# Fitting a nanobody to a DUF4258 protein

The surface covered by this nanobody (VHH) was made up of a helix, nearby strands and loops of a DUF4258 domain-containing protein from Bacillota. It offered hydrophobic side chains, acidic groups and exposed backbone. All structures and effects described here were computed, and none was confirmed by experiment.

Target sequence: MWLENGTDTAGLNHIITEHADDFLNKGITQEQIPDYVMNALENGKIVGYQGRGTGRPIYEFTYNGEIHKVAITVGNNGFIVGANPK

Starting nanobody: DVQLVESGGGLVQAGGSLRVSCAASGRTSIIKIVGWFRQAPGKEREFVAAITWRNGLTYYADSVKGRFTISRDSAKNTVYLQMNSLKPEDTAVYYCAANERISWPIGQTESKYKYWGQGTQVTVSS

Predicted complex (target, then binder):
Amino acid sequence: MWLENGTDTAGLNHIITEHADDFLNKGITQEQIPDYVMNALENGKIVGYQGRGTGRPIYEFTYNGEIHKVAITVGNNGFIVGANPK
Amino acid sequence: DVQLVESGGGLVQAGGSLRVSCAASGRTSIIKIVGWFRQAPGKEREFVAAITWRNGLTYYADSVKGRFTISRDSAKNTVYLQMNSLKPEDTAVYYCAANERISWPIGQTESKYKYWGQGTQVTVSS
């Protein structure tokens, strides 16, 4: 369940379009992606960065009893730019 | 239950700097996000800045970007707002707020904050 107000539909659709198979290969279904990303932002620690420059932060967190990593960029306006599982 | 206490407000001349603090106590383990809001006389309260509690992501209102910096000291359960290059229009009561969940866009929606401090006055004279 995504939060009542403040849903980021555009960011979620972008993640699904670009990476749904990548998430599935890590055991995360398309329907789980909103909760997975929010869990990372609420509870994760930044353990690295991917890409050039400062890079996309990589969050380490526990999800369903297992350690997970996901790279997430949130734009300056507070909405998701993109995310990919690690 | 979470209690928030702001401090550090005062009178400062335009162009000056001031740091306000927000000390959290009680059930601080439930906090996921802390924000600063401000209210000038006769105006609605407006978003200033927010920081995610666990991992320190920061977000700013356009009117303060480049001048204000939000930060946290997790060992002290304290969030700071460093205000540089202050202008008379920054005069307001500054409120600290916290919530148990993050919402989109991150940190900016006043109605999503459950816990509030009493505010600290910042006055910028010309």

Residues were numbered sequentially along each chain, without an antibody numbering scheme. Every mutation was made in the binder, and each mutant was built on and compared with the baseline, the best design up to that point.

## 1. p.Asn55Tyr/p.Arg101Asn

With p.Asn55Tyr/p.Arg101Asn in place, the target was predicted to be engaged far worse than by the baseline. Binder Asn55 (CDR2) had hydrogen-bonded to the backbone of target Leu41 and Gly44, while binder Arg101 (CDR3) had formed a salt bridge with target Glu42. The mutant could not be placed reliably, and either loss could have been responsible.

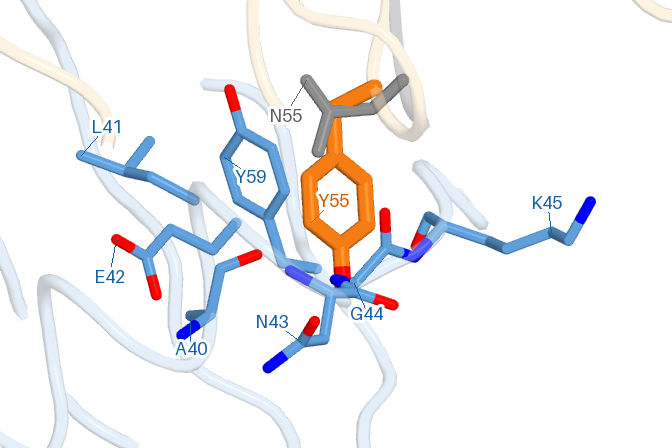
Mutation p.Asn55Tyr laid onto the baseline pose near target Leu41, Gly44 and Tyr59, with the old side chain gray, the new one orange and target residues blue. These views use one predicted model apiece and draw its polar contacts as dashes; some don't hold up in repeat predictions, and the text doesn't count them.

## 2. p.Ser103Trp/p.Pro105Met

The p.Ser103Trp/p.Pro105Met mutant had far lower predicted affinity. In CDR3, Ser103 had only grazed target Gly6, and Pro105 had rested on target Gly78 and Phe79. No dependable pose emerged. Tryptophan may have crowded the interface, or losing proline may have loosened the loop.

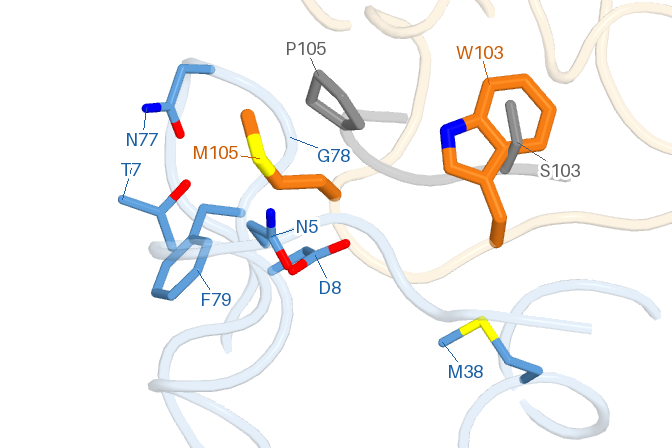
Mutations p.Ser103Trp/p.Pro105Met near target Asn5, Gly78 and Phe79.

## 3. p.Ile102Ala

The p.Ile102Ala mutant was expected to lose much of its affinity. In CDR3, Ile102 had lain against Met38, Leu41 and Glu42 of the target helix. Alanine kept the backbone hydrogen bond to Glu42 but no longer reached Leu41. The binder shifted, and its Lys32 lost a hydrogen bond to target Asn43. Isoleucine's hydrophobic bulk probably helped seat the nanobody.

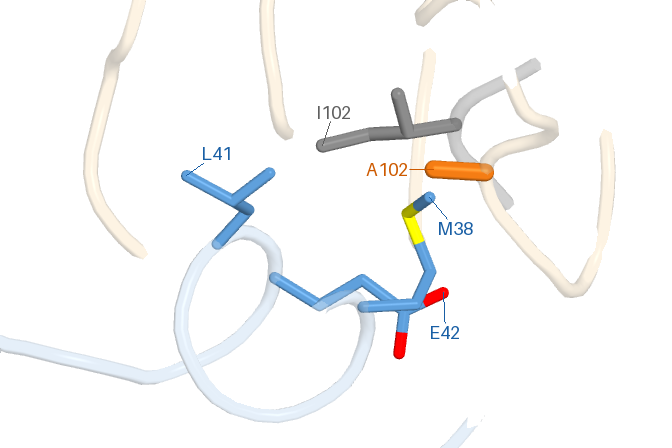
Mutation p.Ile102Ala beside target Met38, Leu41 and Glu42.

## 4. p.Asn55Phe/p.Arg101Ser

Modelled binding under p.Asn55Phe/p.Arg101Ser was severely impaired, and the pose was uncertain. Phenylalanine had no polar group to reproduce asparagine's hydrogen bonds, and uncharged serine could not form a salt bridge with target Glu42. The two effects could not be separated.

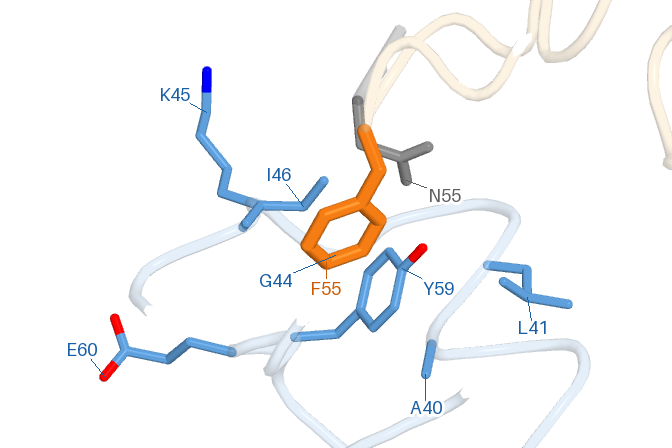
Mutation p.Asn55Phe laid onto the baseline pose near target Leu41, Gly44 and Ile46.

## 5. p.Asn55Phe/p.Ser103Val

In the prediction, p.Asn55Phe/p.Ser103Val appeared highly detrimental to binding. No trustworthy pose was found even with binder Arg101 intact, so removal of its salt bridge was not required for such a loss. Either the ring at position 55 or the branched valine near target Gly6 might have fitted poorly.

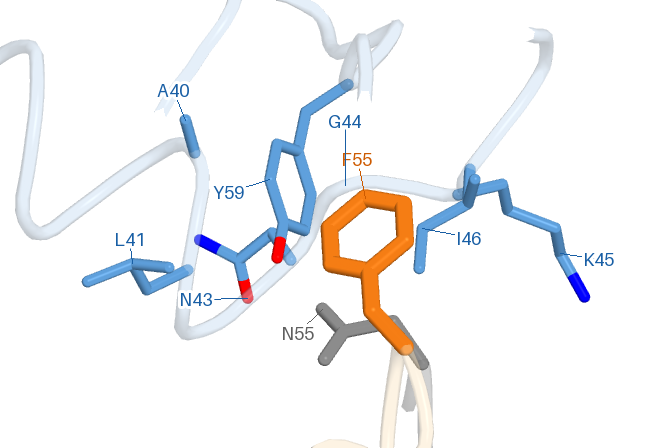
Mutation p.Asn55Phe laid onto the baseline pose near target Leu41, Ile46 and Tyr59.

## 6. p.Asn55Gln/p.Lys112Ser

For p.Asn55Gln/p.Lys112Ser, the model expected binding to fall sharply. Glutamine kept the hydrogen bonds to target Leu41 and Gly44 but lost contact with target Ile46. In CDR3, Ser112 gave up lysine's faint touch on target Asn5, and Trp104 lost its backbone bond to target Gly6. Preserving an amide was not enough, perhaps because its reach mattered or because the lysine did.

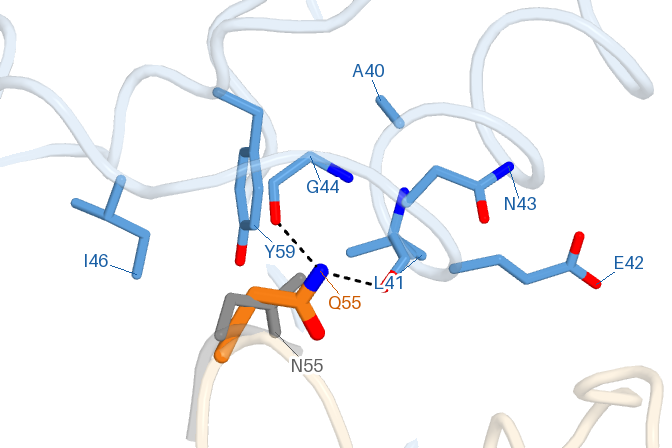
Mutation p.Asn55Gln beside target Leu41, Gly44, Ile46 and Tyr59.

## 7. p.Trp104Phe/p.Thr109Pro

With p.Trp104Phe/p.Thr109Pro in place, the target was predicted to be engaged better. In CDR3, Phe104 kept tryptophan's backbone bond to target Gly6 and its packing against target Met38, Leu41, Phe79 and Ile80, while releasing Val74 and Gly78. Binder Ser103 settled against target Gly6, and binder Lys112 bonded to the backbone of target Asn5.

Neither residue at position 109 made steady contact. The smaller ring may have fitted more comfortably, or proline may have stiffened the loop. Both mutations entered the baseline.

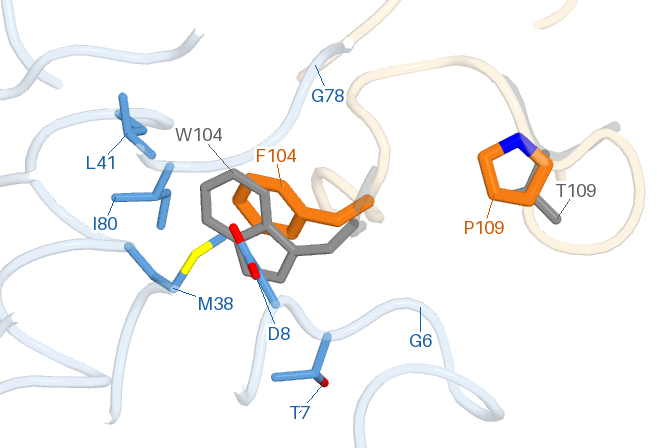
Mutations p.Trp104Phe/p.Thr109Pro with target Gly6, Met38, Leu41 and Ile80.

## 8. p.Ile106Leu

The p.Ile106Leu mutant had higher predicted affinity. This CDR3 residue kept its packing and backbone hydrogen bond with target Gly78 but left target Val74, which binder Leu57 now touched. Binder Tyr59 traded target Val74 for Asn77. Moving the side-chain branch away from the backbone may have let these neighbours settle, although the contacts showed no clear cause. Leu106 joined the baseline.

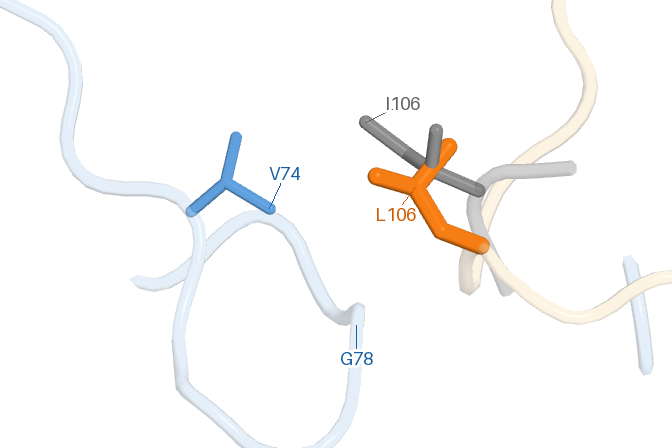
Mutation p.Ile106Leu beside target Val74 and Gly78.

## 9. p.Lys32Arg/p.Phe104Tyr

The p.Lys32Arg/p.Phe104Tyr mutant was expected to lose affinity heavily, and its placement was unresolved. Binder Lys32 (CDR1) had leaned on target Glu42 and hydrogen-bonded to target Asn43. Arginine preserved the charge with a larger group, while tyrosine added a hydroxyl to a ring with mostly nonpolar neighbours. Either conservative mutation could have disturbed the fit.

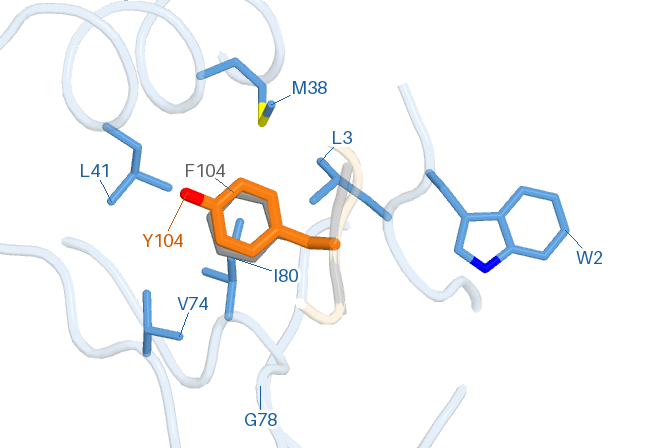
Mutation p.Phe104Tyr near target Met38, Leu41, Val74 and Ile80.

## 10. p.Asn55Phe/p.Ser103Ile

Computed binding under p.Asn55Phe/p.Ser103Ile was greatly impaired. Binder Phe55 lay against target Leu41, Ile46 and Tyr59 without asparagine's two backbone partners, and binder Ile103 pressed on target Gly6. Hydrophobic contact apparently did not compensate for the missing hydrogen bonds, though isoleucine may have shared the cost.

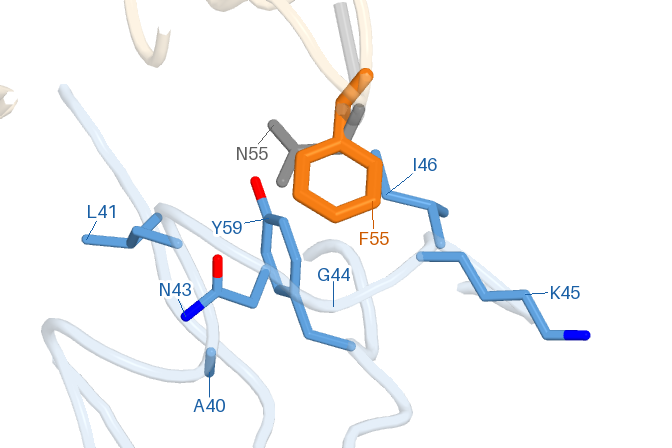
Mutation p.Asn55Phe beside target Leu41, Gly44, Ile46 and Tyr59.

## 11. p.Pro105Lys/p.Leu106Phe

The pair p.Pro105Lys/p.Leu106Phe appeared strongly detrimental to modelled binding. Binder Lys105 still touched target Gly78 and Phe79, and binder Phe106 reached target Val74 while keeping its backbone bond to Gly78. However, binder Leu57 left Val74, and binder Phe104 lost the backbone bond it had by then formed with target Asp8. Added bulk or lost rigidity may have distorted CDR3.

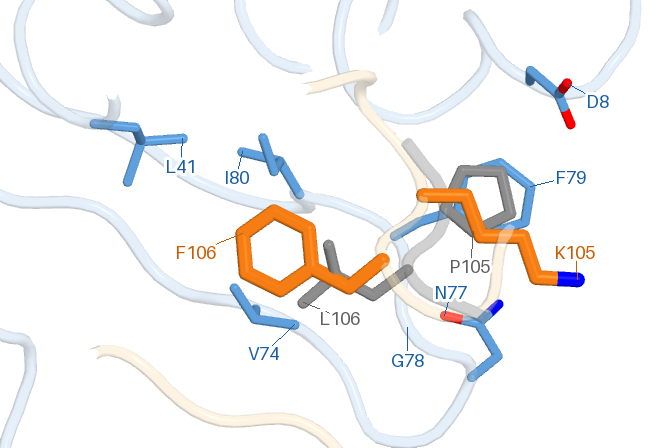
Mutations p.Pro105Lys/p.Leu106Phe near target Val74, Gly78 and Phe79.

## 12. p.Phe104Ile/p.Gln108Pro

For p.Phe104Ile/p.Gln108Pro, the model expected binding to fall. Binder Ile104 kept target Met38 and Ile80 and gained Thr7 and Phe79, but lost Leu41, Val74 and the backbone bond to Asp8. In CDR3, Pro108 dropped glutamine's marginal contact with target Thr7. A branched chain may have filled the site less well than a flat ring, or proline may have strained the loop.

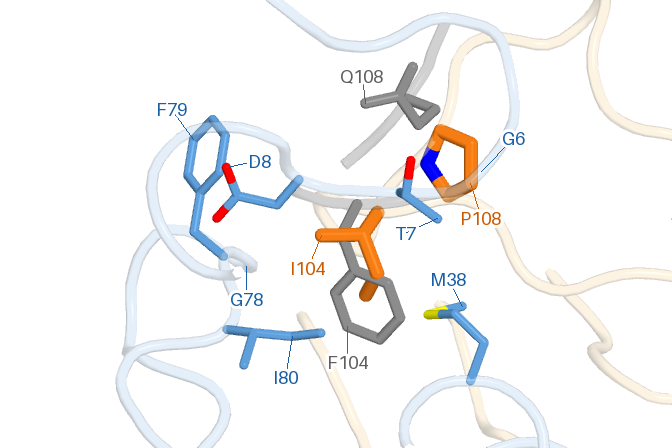
Mutations p.Phe104Ile/p.Gln108Pro with target Thr7, Met38, Phe79 and Ile80.

## 13. p.Asn55Arg/p.Pro105Leu

With p.Asn55Arg/p.Pro105Leu in place, the target was predicted to be engaged much worse, and no convincing complex formed. Arginine could donate hydrogen bonds but was probably too long for asparagine's place by the target backbone. Leucine also removed proline's constraint beside target Gly78 and Phe79.

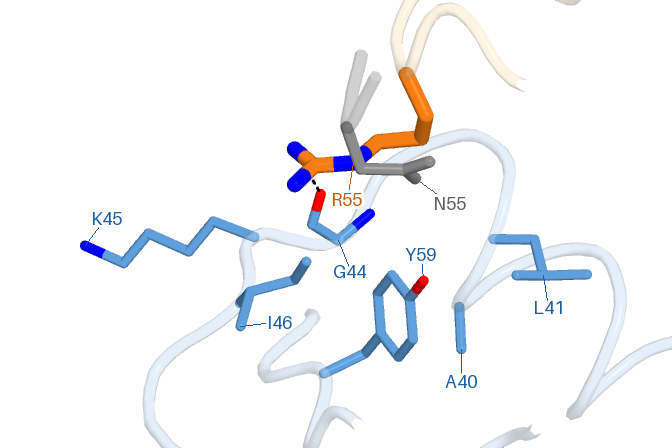
Mutation p.Asn55Arg near target Leu41, Gly44 and Tyr59.

## 14. p.Arg54His/p.Gln108Lys

The p.Arg54His/p.Gln108Lys mutant had higher predicted affinity. In CDR2, Arg54 had touched target Glu42 and Asn43, whereas the compact histidine touched only Asn43. Binder Lys108 had no lasting partner. Binder Tyr59 gained a hydrogen bond to the backbone of target Asn77, and binder Ile102 regained target Leu41. Binder Phe104 returned its backbone bond to target Gly6 and exchanged target Leu41 and Val74 for Phe79.

The benefit may have been indirect and could not be assigned to either mutation. Both were carried forward.

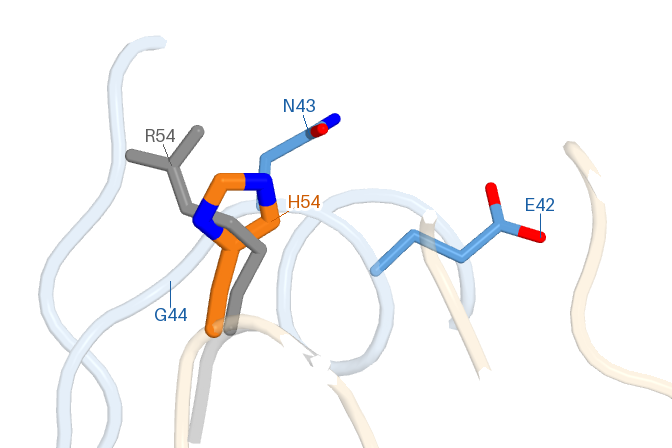
Mutation p.Arg54His beside target Glu42, Asn43 and Gly44.

## 15. p.Lys32Phe

The p.Lys32Phe mutant was expected to suffer a large loss of affinity, and no reliable pose remained. Phenylalanine offered neither a hydrogen bond to target Asn43 nor a positive charge near target Glu42. Given the earlier arginine mutant, lysine's slender shape may have mattered as well as its polarity.

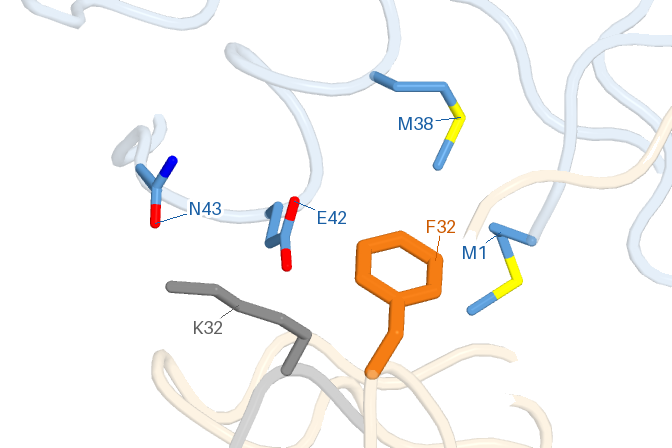
Mutation p.Lys32Phe near target Glu42 and Asn43.

## 16. p.Ser103Arg/p.Phe104Leu

Predicted binding under p.Ser103Arg/p.Phe104Leu was severely impaired, with the binder's position left in doubt. Arginine placed a long, charged chain where serine had nestled against target Gly6, and leucine removed the ring beside target Met38, Phe79 and Ile80. Crowding or poorer filling could have explained the loss.

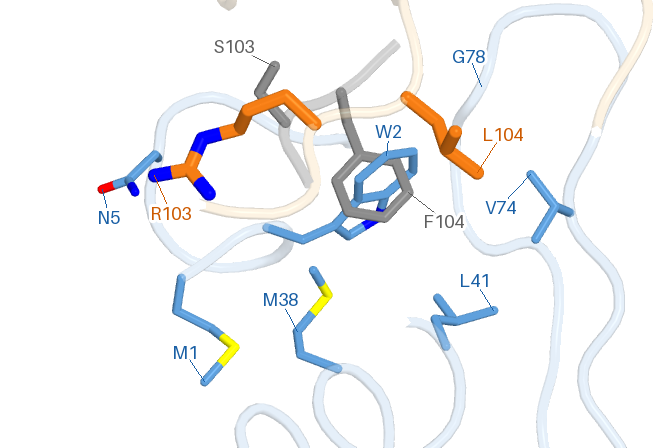
Mutations p.Ser103Arg/p.Phe104Leu near target Asn5, Met38 and Leu41.

## What the predictions favored

The best design was mutant 14, carrying p.Arg54His/p.Trp104Phe/p.Ile106Leu/p.Gln108Lys/p.Thr109Pro. Its interface was modelled with confidence, and it was predicted to bind far better than the starting nanobody.

Final sequence: DVQLVESGGGLVQAGGSLRVSCAASGRTSIIKIVGWFRQAPGKEREFVAAITWHNGLTYYADSVKGRFTISRDSAKNTVYLQMNSLKPEDTAVYYCAANERISFPLGKPESKYKYWGQGTQVTVSS

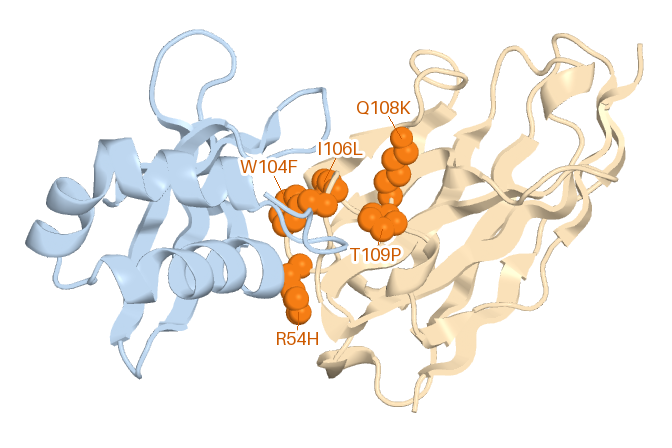
The whole final complex, with the target pale blue, the binder pale orange and side chains differing from the start shown as orange spheres.

At the target helix, the predictions favored binder Lys32 beside Glu42 and Asn43, and the hydrophobic bulk of binder Ile102 against Leu41. Single mutations supported both choices. Paired mutations pointed less directly to positively charged binder Arg101 at target Glu42, and to the short amide of binder Asn55 at the backbone of target Leu41 and Gly44.

Across the target loops, they favored a small residue at binder position 103, a phenyl ring at 104, proline at 105 and leucine at 106, with backbone bonds to target Gly6 and Gly78. Of these, only leucine was tested alone. Binder His54, Lys108 and Pro109 accompanied gains without being isolated.

The changes to avoid were shrinking binder position 102, making 32 aromatic, enlarging 55 or 103, and replacing Arg101 or Pro105. Overall, the predictions favored closely sized side chains and preserved hydrogen bonds over added bulk.